# Minibinder variants against a bacterial nucleotidyl transferase domain

The target was a bacterial polymerase nucleotidyl transferase domain-containing protein.

Target sequence: MALSKDEVIRIANAFLETIRDKQNVRQAYLFGSFAKGTAKPYGDVDLAIVLASSDSSEESPFDESFRIFHEAQEYNSLLEVVCFRQEEFDQDGGAIVKKIKQEGIRLI

Starting binder: PLRIRIYIRISPEPAAERRPYYDDKNRRRFQFYANLGGGRVVKVYVFVEADDDDDDDDDVARRAREVFDVILLLLQ

The predicted pose of the binder on its target:
């Protein structure tokens, strides 16, 4: 009944393919319990998406993050996406960025 | 002024620990669970855009909780 790590990776990759035409995705990571192998049945799939920075975008980073989160939830309600712009991810972005870099499975 | 976005969905699981996510200081996400009775649980995500210069984590979390409390009343 619980999804395997391979199934989770397939779901995440499939979602990433739905947005790659419209988003400049630079990196993506699976993190959290599935990446660590401690996932429970029906546990959330934590997906980090690192987007190219765009000075010409009219969409704020806040609206961009919400829109992509919403699209992921509609694609598969297990997907919990967090988004970063490249410069945020390259800086010491706090505990979550450190966790992703230390424990994440790189998908892109 | 803080911007807030809300997303609500049916949850198959009981309440989980609340954790804010800091994508940067302007984008934070909180999650809450509401037990509506009859075995129905909803998960409520509250996204808060905060000003780096004036906001601390406790104030943003309190505002997210205030928003959730209003949503909970509306769901009853």
């Amino acid at each position: 009944m619980a999804l395997s790590k391979d199934e989770v990776i397939r779901i995440a990759n499939a979602f990433l393919e739905t947005i790659r035409d419209k988003q400049n995705v630079r990196q993506a990571y699976l993190f959290g319990s599935f990446a660590k192998g401690t996932a429970k049945p029906y546990g959330d799939v934590d997906l980090a998406i690192v987007l190219a920075s765009s000075d010409s975008s009219e969409e704020s980073p806040f609206d961009e993050s919400f829109r992509i989160f919403h699209e992921a939830q509609e694609y598969n309600s297990l997907l919990e996406v967090v988004c970063f712009r490249q410069e945020e991810f390259d800086q010491d972005g706090g505990a979550i960025v450190k966790k992703i870099k230390q424990e994440g499975i790189r998908l892109i | 002024p803080l911007r807030i976005r809300i997303y609500i969905r049916i949850s198959p699981e009981p309440a989980a620990e609340r954790r804010p996510y800091y994508d940067d200081k302007n984008r934070r996400r909180f999650q809450f669970y509401a037990n509506l009775g009859g075995g129905r649980v909803v998960k409520v995500y509250v996204f808060v855009e905060a000003d780096d210069d004036d906001d601390d984590d406790d104030d943003v979390a309190r505002r997210a909780r205030e928003v959730f409390d209003v949503i909970l009343l509306l769901l009853q």

All structures and outcomes here came from computational prediction, with nothing measured in the lab.

## Variant 1

Asp24Gly with Glu49Ile was computed to be strongly unfavorable. The binder's Glu49, on strand 4, had rested against target Phe62, while loop residue Asp24 had no lasting contact. The variant could not be docked reliably, leaving the cause unclear, and the starting design remained the running best.

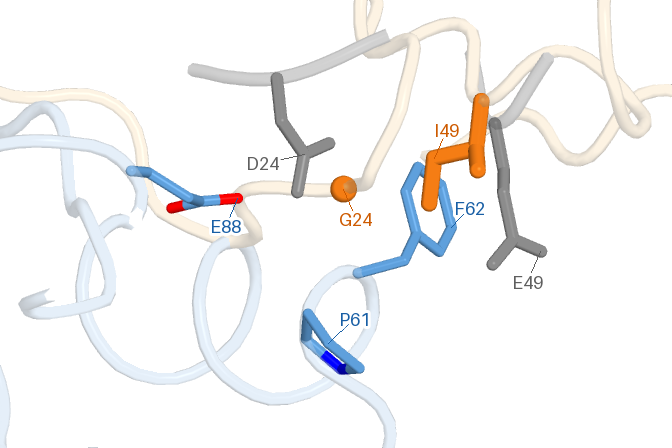
Asp24Gly and Glu49Ile overlaid on the earlier pose near target Pro61, Phe62 and Glu88, with old side chains gray, new ones orange and target residues blue. In every panel, a dashed line is a polar contact in that particular model; a bond that most other predictions lack is treated as absent in the text.

## Variant 2

Together, Arg27Ala, Arg29Phe, Lys43Arg and Glu49Lys were computed to be unfavorable and were dropped. On binder strand 3, Ala27 gave up target Pro61 and Phe62, and Phe29 traded a salt bridge to target Glu80 and a backbone hydrogen bond for nonpolar contact. On strand 4, Arg43 also let go of Glu80. Leaving that carboxylate with fewer positive partners may have been costly.

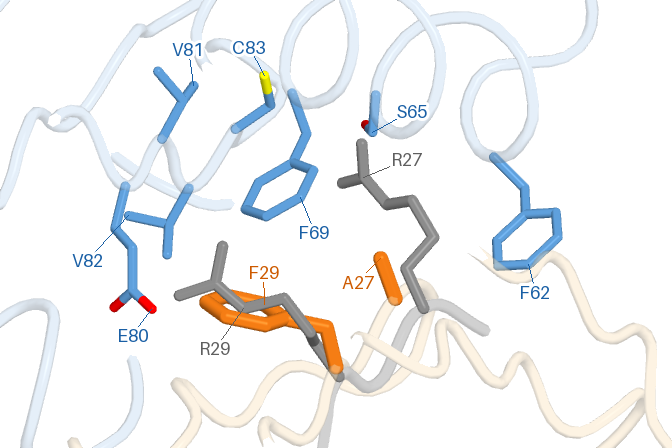
Arg29Phe and Arg27Ala near target Phe62, Phe69, Glu80 and Val82.

## Variant 3

Glu13Arg with Asp23Leu was computed to be favorable and became the running best. In a binder loop, Arg13 kept the contact with target Tyr42 and added a hydrogen bond to its backbone. On strand 2, Leu23 lay against target Val82, whereas aspartate had met Phe84. Either the new hydrogen bond or a better match to that hydrophobic patch could have helped.

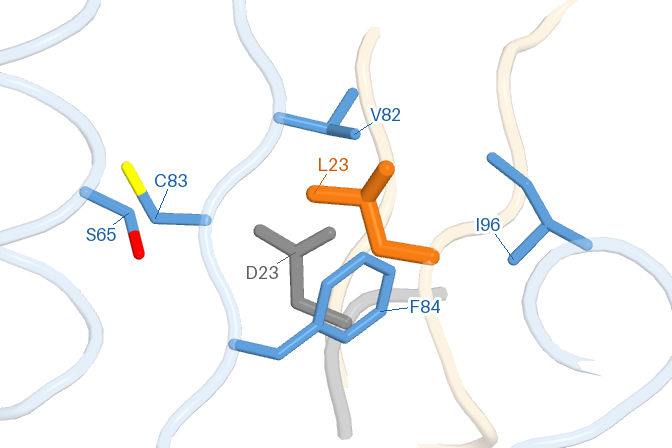
Asp23Leu near target Val82, Phe84 and Ile96.

## Variant 4

The combination of Tyr7Glu, Asp24Ala, Phe47Tyr and Val48Ile was computed to be strongly unfavorable and was discarded. Binder Tyr7, on strand 1, and Phe47, on strand 4, had both covered the target's helical Phe66 and Phe69. Making both more polar may have disturbed this aromatic cluster, but no dependable complex emerged to show it.

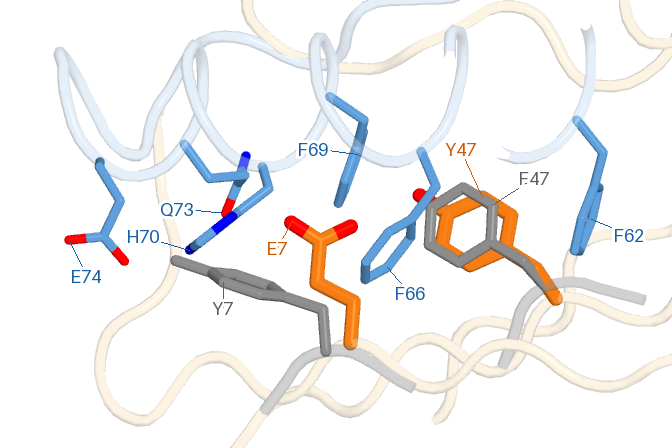
Tyr7Glu and Phe47Tyr overlaid on the earlier pose near target Phe62, Phe66, Phe69 and His70.

## Variant 5

Tyr7Glu paired with Asp53Pro was computed to be highly unfavorable, so variant 3 stayed the running best. Binder Tyr7 had lain along the target helix and hydrogen-bonded to Glu74, while loop residue Asp53 had no persistent partner. The variant's placement was too uncertain to assign blame.

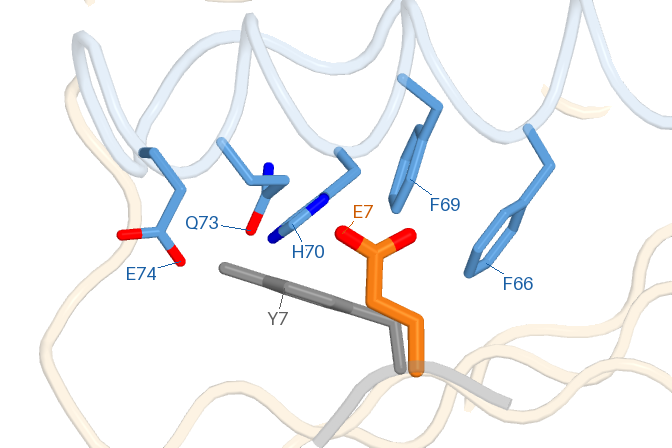
Tyr7Glu overlaid on the earlier pose near target Phe69, His70, Gln73 and Glu74.

## Variant 6

Phe47Met and Val48Tyr, neighbors on strand 4, were computed to be strongly unfavorable and were not kept. Met47 still reached target Phe62, Phe66 and Phe69, but the binder moved, and its strand 2 lost target Asp46, Val82 and Ile96. A flexible methionine or a bulky tyrosine may have altered how the sheet sat.

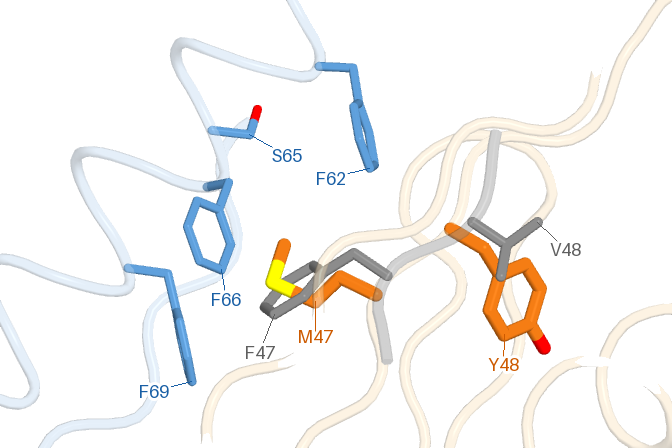
Phe47Met and Val48Tyr near target Phe62, Phe66 and Phe69.

## Variant 7

Tyr7Glu, Tyr21Leu, Val42Leu and Glu49Gln were computed to be favorable, giving a new running best. Binder Glu7 hydrogen-bonded to target His70, despite lying near the like-charged Glu74. Binder Arg9 now paired with Glu74, and binder Gln31 bonded to target Glu80. Leu21 retained target Ile96 but lost Asp46, Gln49 stayed on target Phe62, and Leu42 made no contact. Since Tyr7Glu had appeared in variants 4 and 5, its effect seemed to depend on the accompanying substitutions.

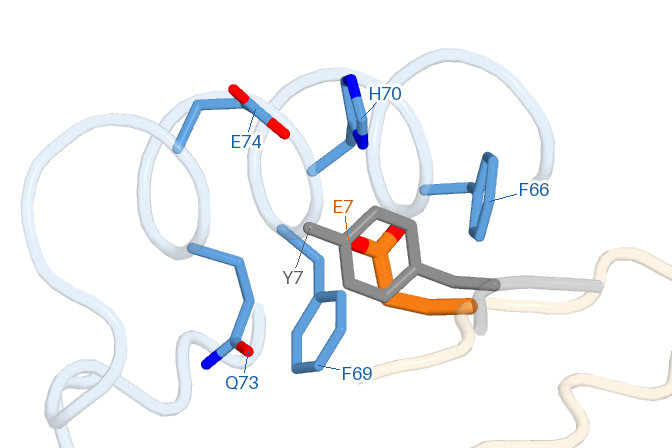
Tyr7Glu near target Phe69, His70 and Glu74.

## Variant 8

Ile6Tyr, Arg18Ala, Tyr33Leu and Phe47Tyr were set aside after being computed to be strongly unfavorable. Ala18 removed a binder loop's salt bridges to target Asp46 and Glu80, a plausible cause. Tyr47 kept the aromatic contacts, and binder positions 6 and 33 had only grazed the target, although effects on the binder's fold remained possible.

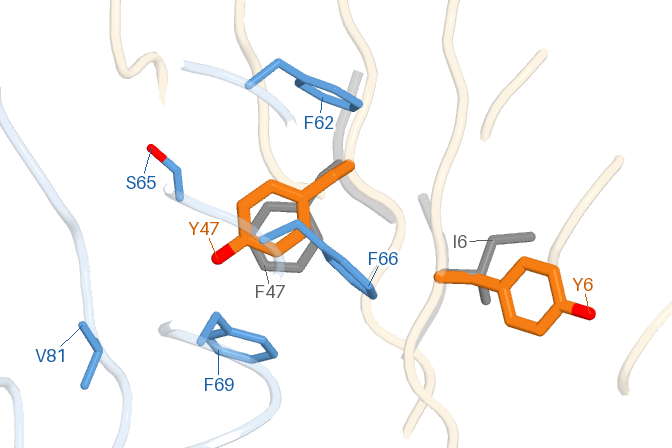
Phe47Tyr and Ile6Tyr near target Phe62, Phe66 and Phe69.

## Variant 9

Arg13Phe with Lys43Asn was computed to be markedly unfavorable and was rejected. Both original binder residues had formed salt bridges with target Asp44, and Arg13 had also bonded to the backbone of target Tyr42 and Ser77. Neutral replacements could not supply that charge, which may explain why no credible complex was predicted.

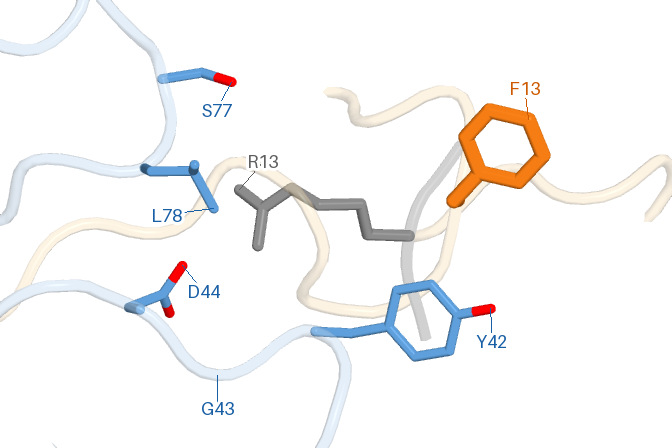
Arg13Phe overlaid on the earlier pose near target Tyr42, Asp44, Ser77 and Leu78.

## Variant 10

Arg9Lys and Arg18Met were computed to be unfavorable, leaving variant 7 the running best. On binder strand 1, Lys9 remained positive yet lost the salt bridge to target Glu74, perhaps for want of arginine's reach. Uncharged Met18 no longer engaged target Asp46 or Glu80.

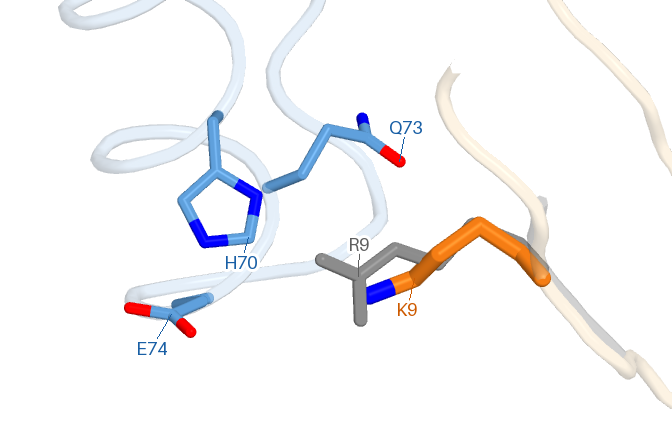
Arg9Lys near target His70, Gln73 and Glu74.

## Variant 11

Arg3His, Glu7Gln, Arg13Lys and Arg18Gln were jointly computed to be unfavorable and went no further. Binder Gln7 kept the bond to target His70 without the repulsion from Glu74. However, His3 lost target Ser60 and Asp63, Lys13 only brushed target Tyr42, and Gln18 made no contact. The missing arginines probably outweighed any relief.

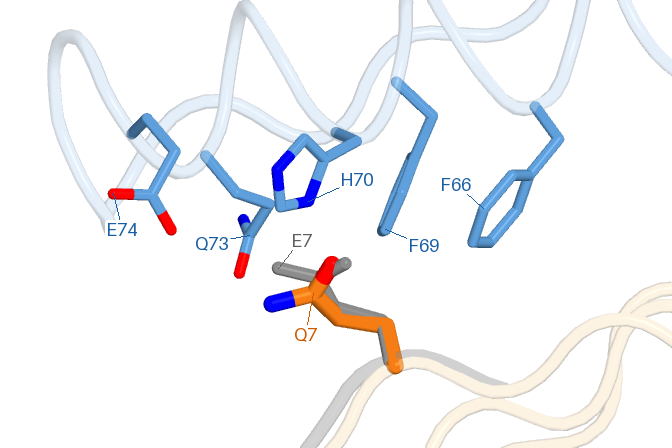
Glu7Gln near target Phe69, His70 and Glu74.

## Variant 12

Gln31Arg with Lys43Arg was computed to be favorable and was carried forward. From binder strand 3, Arg31 took over the salt bridges to target Asp44 and Glu80 that Lys43 had made, while Arg43 withdrew. Binder Arg18 also gained Asp44. Unlike in variant 2, another positive group stepped in for Lys43, which may account for the difference.

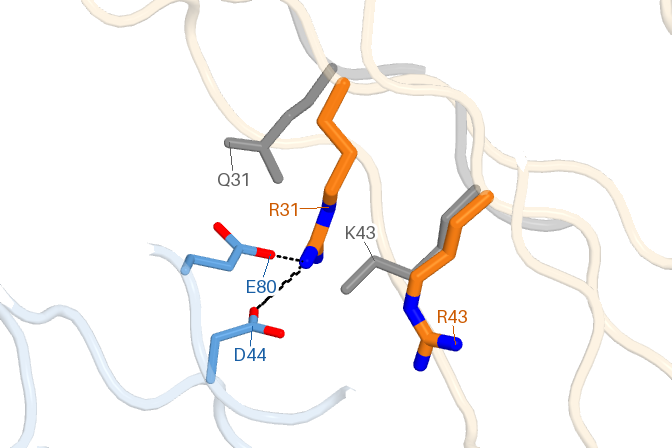
Gln31Arg and Lys43Arg near target Asp44 and Glu80.

## Variant 13

Ile6Val, Asp24Gly, Phe32Tyr and Asp53Pro were computed to be favorable, and this variant became the running best. Gly24 removed a negative charge near target Glu88, and the adjacent binder Leu23 extended onto target Phe84 and Ile96. The other substituted positions had little or no contact. Reduced repulsion was a possible explanation, though Asp24Gly had also been part of variant 1, in a different background.

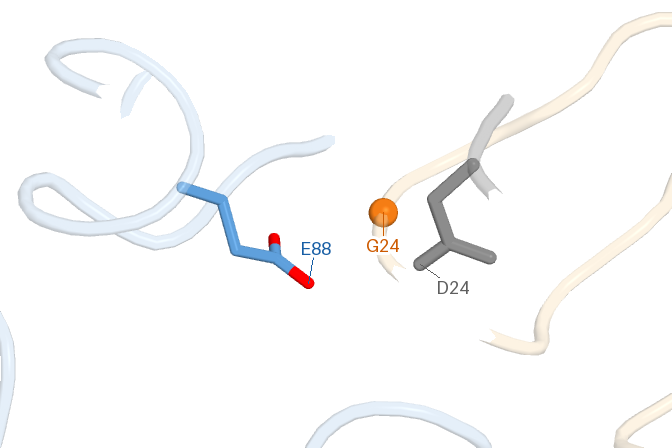
Asp24Gly near target Glu88.

## Variant 14

Arg3Phe with Val48Arg was computed to be strongly unfavorable and was not retained. On binder strand 1, Phe3 still met target Phe62 but could not bond to Ser60 or Asp63. Arg48 hardly reached the target, so any harm from it was probably indirect. Binder Leu21 and Leu23 also lost target Ile96.

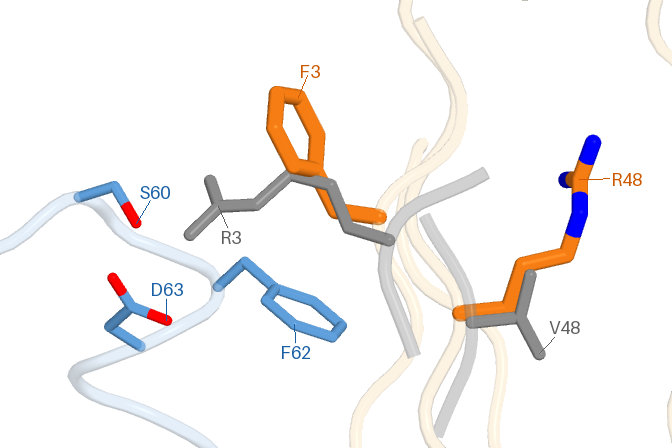
Arg3Phe and Val48Arg near target Ser60, Phe62 and Asp63.

## Variant 15

Ile4Met and Arg43Ala, computed to be unfavorable, left the running best unchanged. Binder position 4 only skimmed target Phe62, and Arg43 had lightly touched target Gln73 and Ser77. Binder Arg13 exchanged target Ser77 and Leu78 for Glu80. These modest changes did not clearly explain the result.

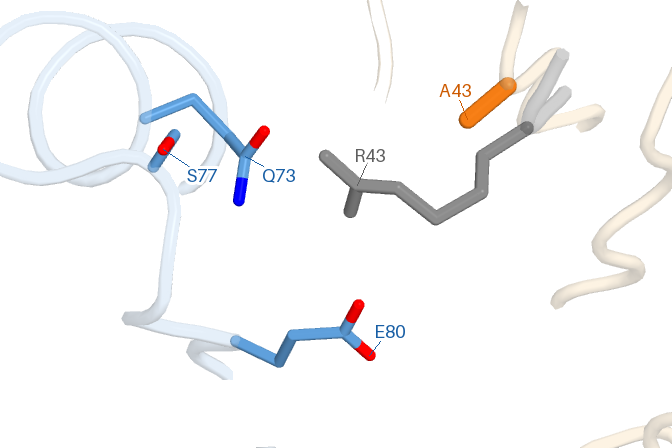
Arg43Ala near target Gln73, Ser77 and Glu80.

## Variant 16

Arg3Gln, Arg9Tyr, Leu21Phe and Tyr22Phe were computed to be highly unfavorable and were discarded. Binder Gln3 and Tyr9 lost the salt bridges to target Asp63 and Glu74, respectively, while Phe21 moved from target Ile96 to Val82. Position 22 stayed peripheral. Losing positive charge along the target helix probably contributed.

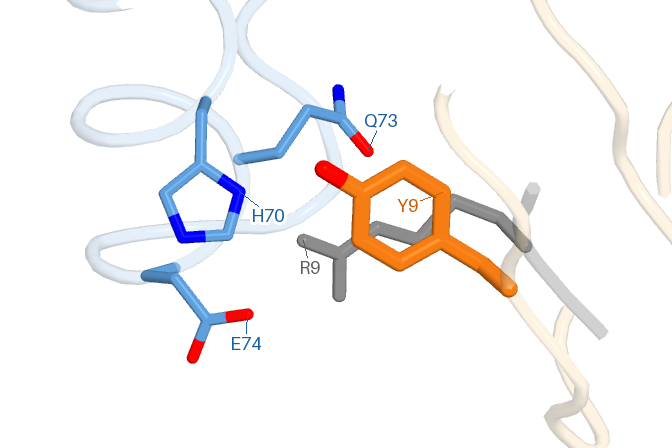
Arg9Tyr near target His70, Gln73 and Glu74.

## Variant 17

Arg5Glu, Glu7Gln, Arg13Ala and Pro14Val were computed to be strongly unfavorable and were dropped. On binder strand 1, Glu5 kept its aromatic contacts but placed a negative charge beside target Asp63, its former salt-bridge partner. Gln7 still bonded to target His70, but Ala13 and Val14 largely released the loop around target Tyr42. Both the repulsion and the loosened loop were plausible causes.

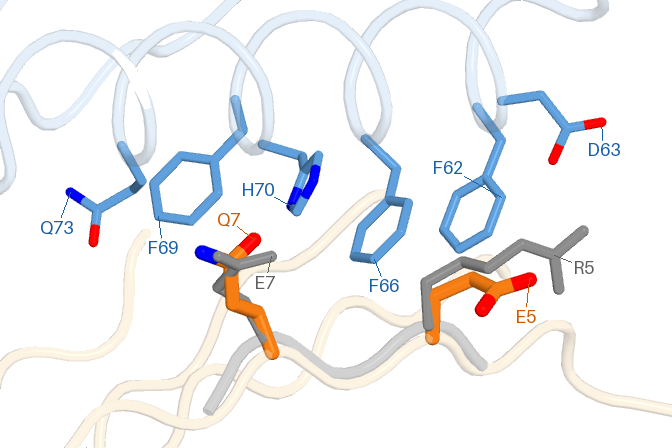
Glu7Gln and Arg5Glu near target Phe62, Asp63, Phe66 and His70.

## The overall best design

Variant 13, which built on variants 3, 7 and 12, was the best. It was computed to be far more favorable than the starting design, with a confidently predicted interface.

Final binder: PLRIRVEIRISPRPAAERRPLYLGKNRRRFRYYANLGGGRVLRVYVFVQADDPDDDDDDVARRAREVFDVILLLLQ

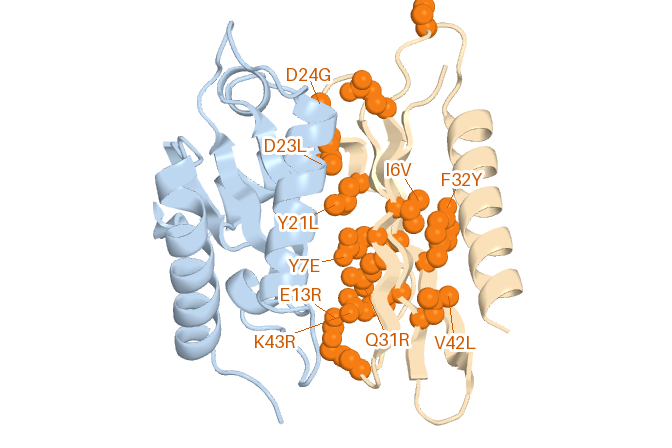
The final complex, with the target pale blue, the binder pale orange and side chains that differ from the start as orange spheres.

## What the predictions favored

Every variant combined substitutions, so these preferences were inferred from patterns.

The predictions favored a binder sheet covering the target's exposed hydrophobic residues. Binder Phe47 spanned target Phe62, Phe66 and Phe69, with Tyr45 also on Phe69. Leucines at binder positions 21 and 23 suited the patch formed by target Val82, Phe84 and Ile96.

Around these, the target's acidic residues favored arginine. Binder Arg3 and Arg5 paired with target Asp63, Arg9 with Glu74, and Arg27 with Glu88. Binder Arg13, Arg18, Arg29 and Arg31 served the cluster of target Asp44, Asp46 and Glu80. At binder position 7, glutamate or glutamine could hydrogen-bond to target His70.

The predictions argued against replacing those arginines, even with lysine at positions 9 and 13, and against acidic side chains facing target Asp63 or Glu88. Every variant that changed binder Phe47 or enlarged Val48 was computed to be strongly unfavorable.